The starting design is a 65-residue minibinder modelled against RhaS, an HTH-type transcriptional activator from Gammaproteobacteria.

Target: MYKIQNFSRVDETEYSLPTDNINLLYYDLPKHFSDDYRSYDSPRLCTIIEGVKEVSINQSERFVYNCNDFVLLPPHSNVYMSMTEYTKALVYEFSDCLIDKVSQKVSEHLQITVAKDIEYSTFLRERIPDRLGTLHRRIQEIIVEEDANIHFLLDLTCQEIIYELMKIKGCYDIIYHHQNHPINQAIRMMNSPDGHAMTISHIAEEVHMSLSGFSQKFKLITDQSPKDYLTRLRLKKSKQHLRNLSVTDTAYEVGFENISHYIRLFRKEYGVTPKQYQLGKSVR

Starting design: MSMFDRIDAVARRVQPEHGLTQDQGELLLSIAVIILDEEDDLDDDDFDDDDAEDLFRRALREMFR

Residues numbered up to 65 below are the binder's, and higher numbers are the target's. The binder's first helix sets F4, D5, I7 and D8 against the target around N258 and S260. Its second lays L29, V33 and I34 on the surface, while D23 and E26 pair with K275, and D37 with R264 and R267. Every structure and effect on binding here comes from a computational prediction, not a measurement.

## Mutant 1

Q: What does D8Y+S30K do to the starting design?

A: The modelled interaction gets weaker. D8 hydrogen-bonds to S260 and the backbone of I259 and S260, and S30 to T273. With larger residues at both positions, no reliable pose emerges, and neither change can be blamed alone.

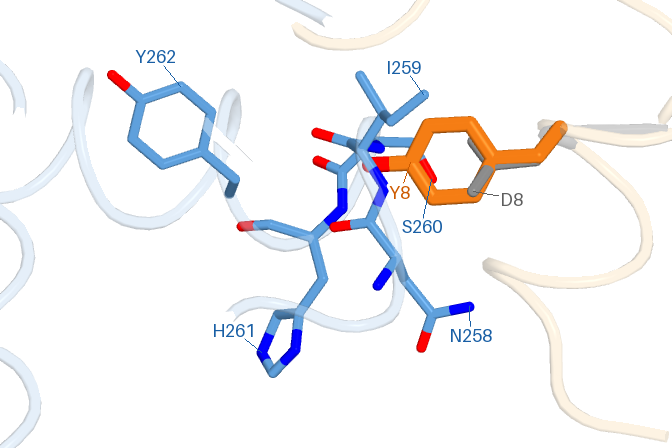
D8Y, overlaid on the earlier pose near N258 through Y262, with the old side chain gray, the new orange and target residues blue. Here and below, any dashes link polar atoms that lie close in one sampled model; the description keeps to bonds found in a majority of the models.

## Mutant 2

Q: Does S2N, in the loop before the first helix, matter?

A: It outperforms in silico and becomes the incumbent, the design to beat. S2 has no lasting target contact and N2 only grazes N258, so the contacts explain little.

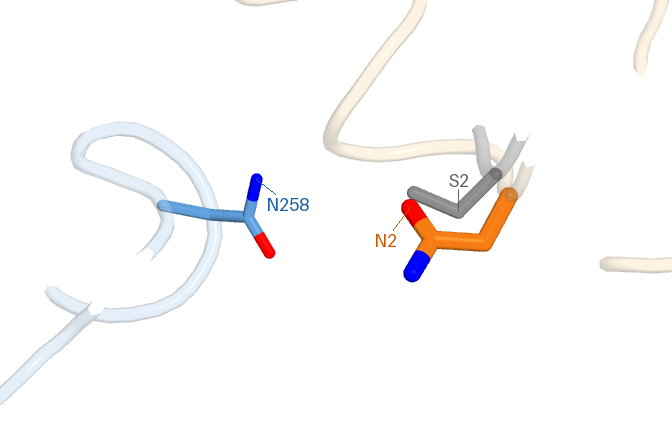
S2N beside target N258.

## Mutant 3

Q: How does D8V fare?

A: It is less likely to bind, by the model. Valine merely brushes N258, I259 and S260 and cannot accept aspartate's hydrogen bonds, which probably explains the loss.

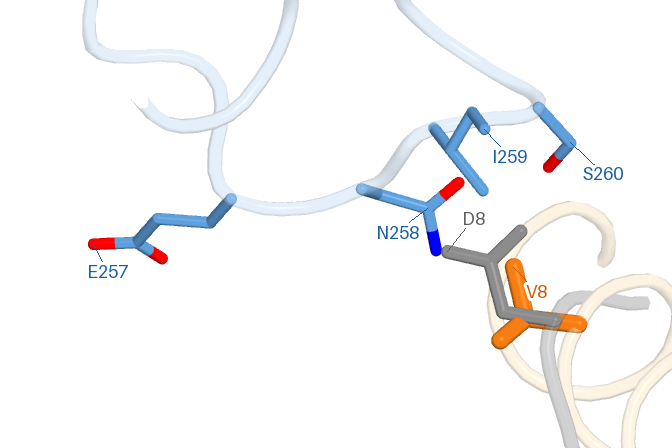
D8V near target E257, N258, I259 and S260.

## Mutant 4

Q: What follows from I34E in the second helix?

A: The modelled interaction gets far stronger, and this is the new incumbent. Glutamate keeps isoleucine's packing against R267 and T273, adding a salt bridge to R267 and a hydrogen bond to Q276. This polar patch seems to prefer a side chain that can bond as well as pack.

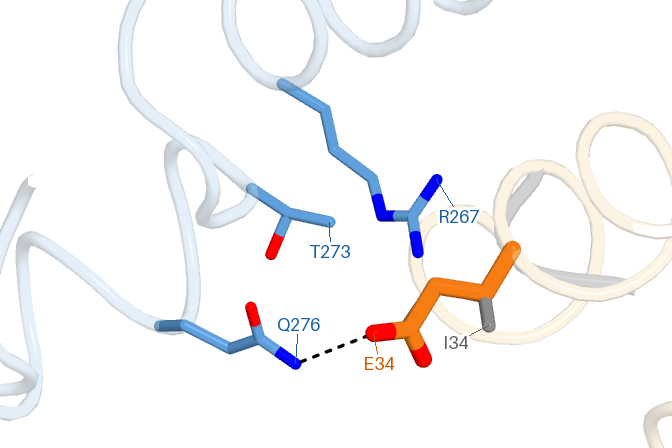
I34E with target R267, T273 and Q276.

## Mutant 5

Q: And D8H?

A: It is expected to reduce affinity sharply. Aspartate's hydrogen bonds to N258, I259 and S260 give way to no dependable pose at all. Backbone amides suit a compact carboxylate, and a bulkier, mostly neutral ring is presumably a poor substitute.

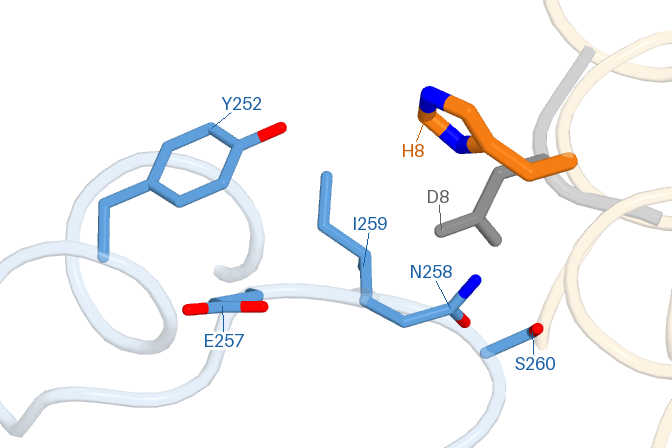
D8H near target Y252 and E257 through S260.

## Mutant 6

Q: What does F4Y bring to the first helix?

A: It performs about the same in silico, so F4 stays. Both rings rest against N258, S260, H261 and R264. Tyrosine adds a hydrogen bond to R264, and L36 now touches that arginine, without evident benefit.

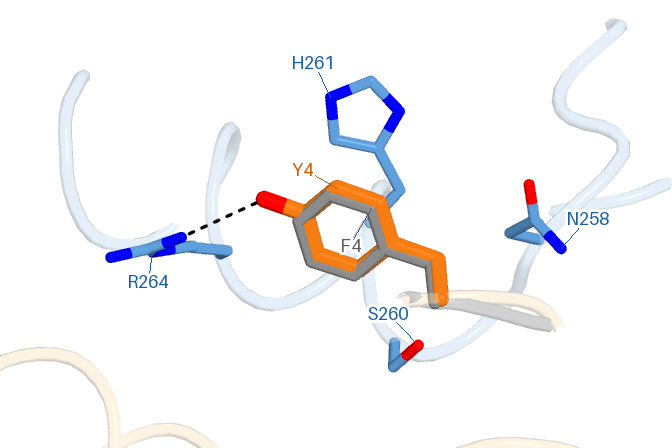
F4Y against target N258, S260, H261 and R264.

## Mutant 7

Q: How does the neighbouring change D5S compare?

A: Predicted affinity is essentially unchanged, and D5 stays. Serine hydrogen-bonds to N258 as aspartate does, suggesting that charge is dispensable here.

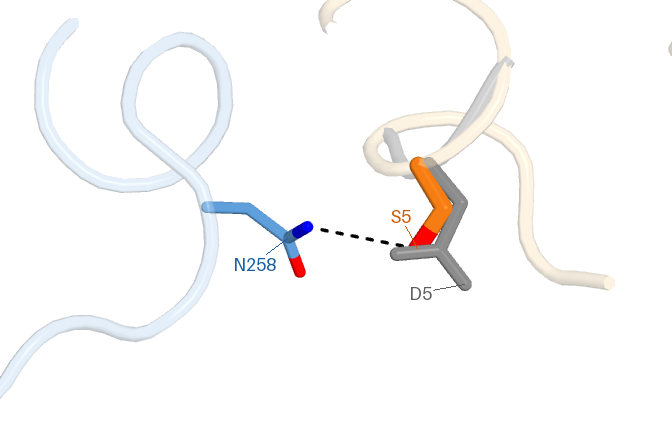
D5S beside target N258.

## Mutant 8

Q: What happens with L27I+D44E?

A: The pair is expected to enhance affinity and joins the incumbent. In the second helix, I27 packs against K275, which leucine only skims. In a loop, the longer E44 forms a salt bridge with R264, whereas D44 has no steady partner. E34 loses its bridge to R267. Either change, or both, could account for the gain.

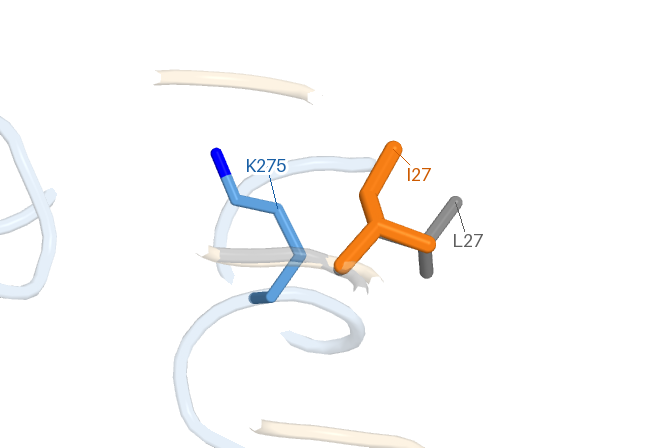
L27I beside target K275.

## Mutant 9

Q: Does F4Y+D46S shift the balance?

A: By the model, it is about as likely to bind, and neither change is kept. Y4 again adds its hydrogen bond to R264, while loop position 46 makes no stable contact with either side chain.

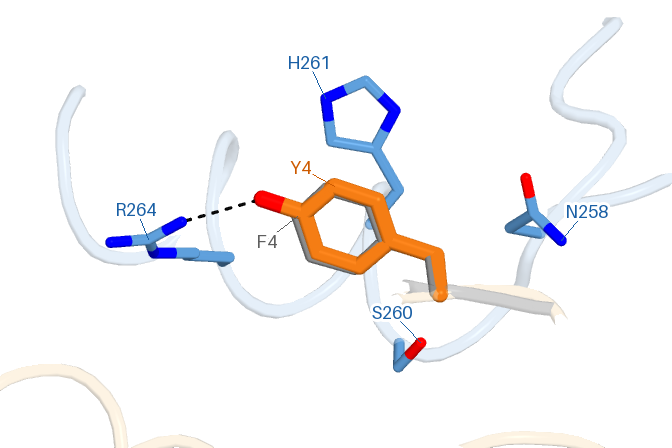
F4Y with target N258, S260, H261 and R264.

## Mutant 10

Q: What is the effect of F4V?

A: It underperforms badly in silico. Valine still meets N258 and H261 but loses the ring's packing on S260 and R264. It is probably too small to span this surface.

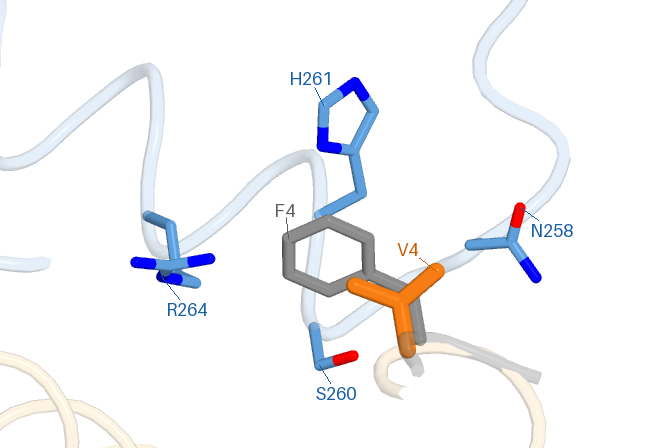
F4V near target N258, S260, H261 and R264.

## Mutant 11

Q: How does the second helix take E26H?

A: The modelled interaction gets weaker. Histidine retains a hydrogen bond to T248 and packing on V247 and K275, but loses the K275 salt bridge and the bonds to the V247 and T248 backbone. Glutamate's carboxylate apparently serves both the backbone and the lysine.

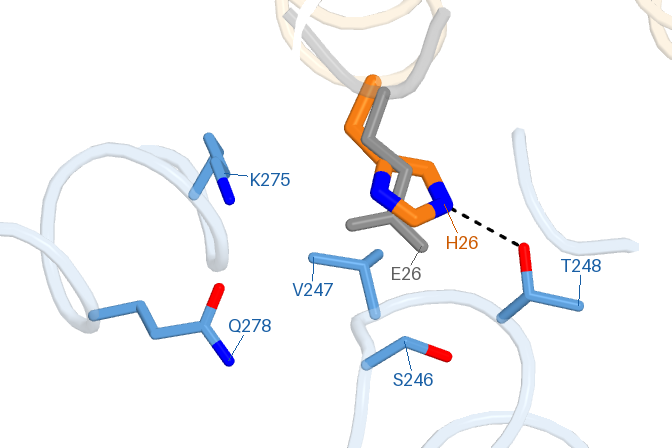
E26H among target S246, V247, T248, K275 and Q278.

## Mutant 12

Q: Where does F4Y+L28V land?

A: It ties with the incumbent in silico and is not adopted. Tyrosine repeats its earlier contacts, and second-helix position 28 has no consistent target partner as leucine or valine.

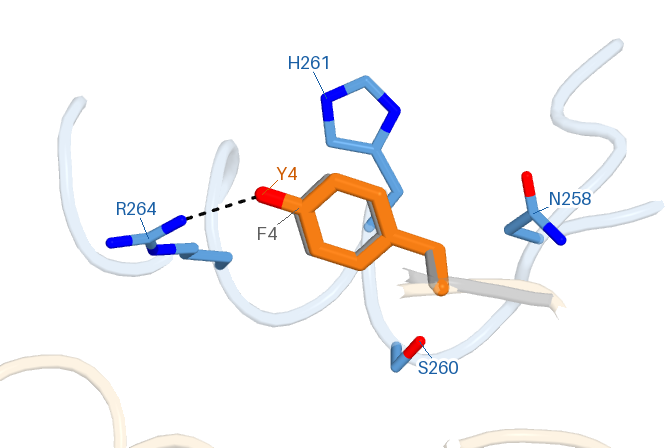
F4Y beside target N258, S260, H261 and R264.

## Mutant 13

Q: What about D23Y in the second helix?

A: This mutant is less likely to bind, by the model. Tyrosine trades the salt bridge with K275 for packing against L279, and the charge pair appears to be worth more.

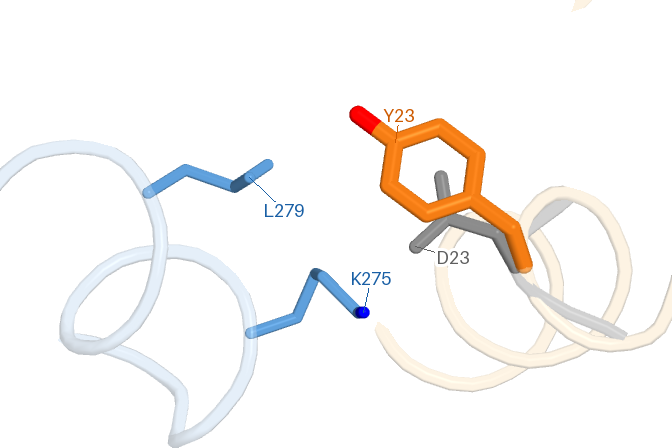
D23Y with target K275 and L279.

## Mutant 14

Q: How does F4L compare with the incumbent?

A: It is expected to reduce affinity greatly. Leucine's backbone hydrogen-bonds to N258 and S260, but of the ring's packing partners only H261 remains, and I7 loses contact with S260. Taken with valine and tyrosine, this suggests a need for a broad aromatic ring, not simply a hydrophobic group.

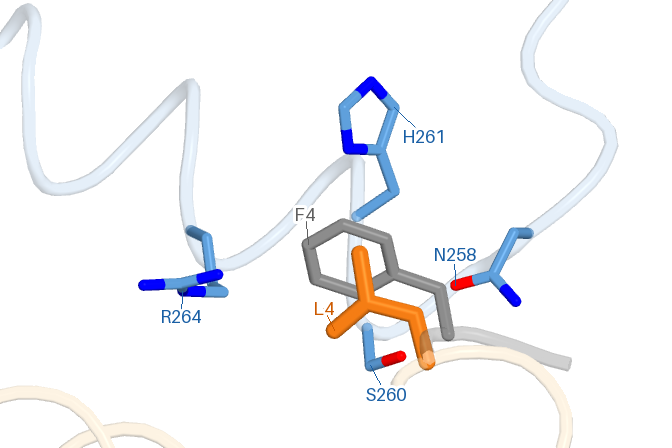
F4L near target N258, S260, H261 and R264.

## Mutant 15

Q: What comes of D23G+E34R?

A: It underperforms in silico. Glycine gives up the K275 salt bridge. R34 still lies against R267, now like charge beside like, and loses glutamate's contacts with T273 and Q276. Both changes plausibly hurt, but their shares cannot be separated.

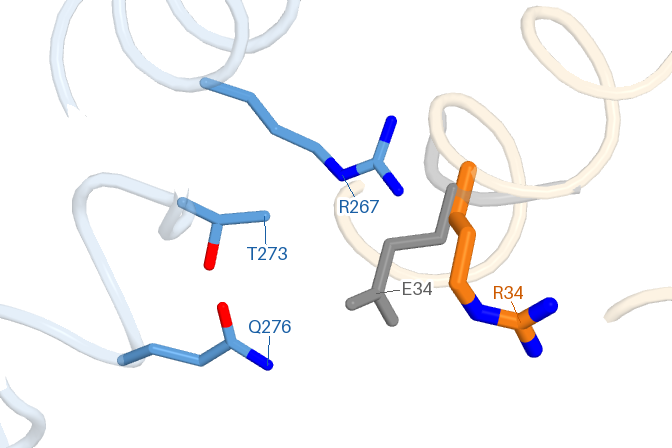
E34R with target R267, T273 and Q276.

## Mutant 16

Q: How does S30Q play out?

A: The modelled interaction weakens. Glutamine packs against and hydrogen-bonds to T273 just as serine does, so its own contacts offer no explanation. Elsewhere, E26 loses packing on S246 and K275, and D8 its bond to N258, hinting that the longer side chain disturbs the fit.

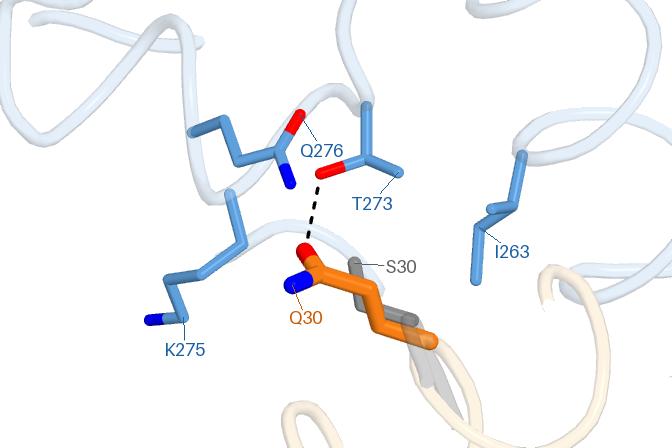
S30Q among target I263, T273, K275 and Q276.

## Mutant 17

Q: Does H18Y, in the first helix, make a difference?

A: Expected affinity stays about level, and H18 remains. Neither ring holds a contact with the target. The bridge from E34 to R267 reappears, without a clear gain.

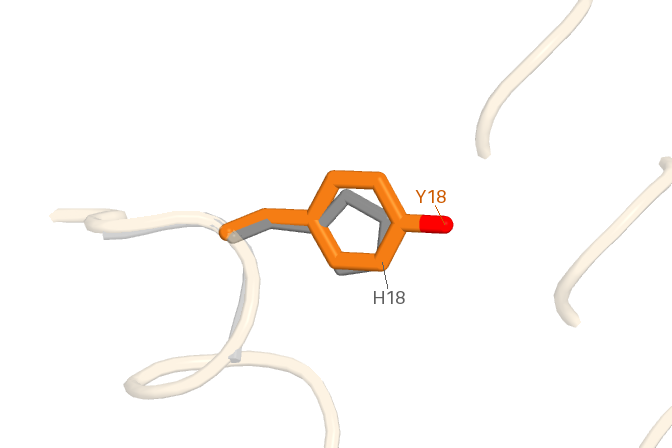
H18Y, with no target residue close enough to draw.

## The resulting design

The best design carries S2N+L27I+I34E+D44E. By the model, it is far more likely to bind than the start, and its interface is confidently predicted.

Final design: MNMFDRIDAVARRVQPEHGLTQDQGEILLSIAVEILDEEDDLDEDDFDDDDAEDLFRRALREMFR

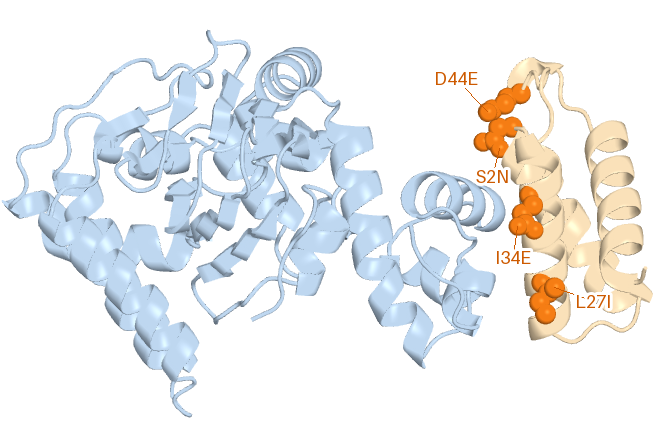
The final complex, with the target pale blue, the binder pale orange and the changed side chains as orange spheres.

## What the target wants

The predictions favor acidic side chains facing the target's basic residues and backbone amides: D8 at I259 and S260, E26 at V247, T248 and K275, D23 at K275, and D37 at R264 and R267, although D37 is never varied. Glutamate at 34, reaching R267, T273 and Q276, gives the largest predicted gain. N2 helps for unclear reasons, and I27 and E44 help as a pair.

For packing, they favor phenylalanine or tyrosine at 4, and a small serine at 30 beside T273. I7, L29 and V33 supply further hydrophobic contact around S260 and I263, though no alternatives are tried. Positions 5, 18, 28 and 46 tolerate the changes made.

The predictions argue against aliphatic residues at 4, larger side chains at 30, removing the carboxylate at 8, 23 or 26, and probably a positive charge at 34.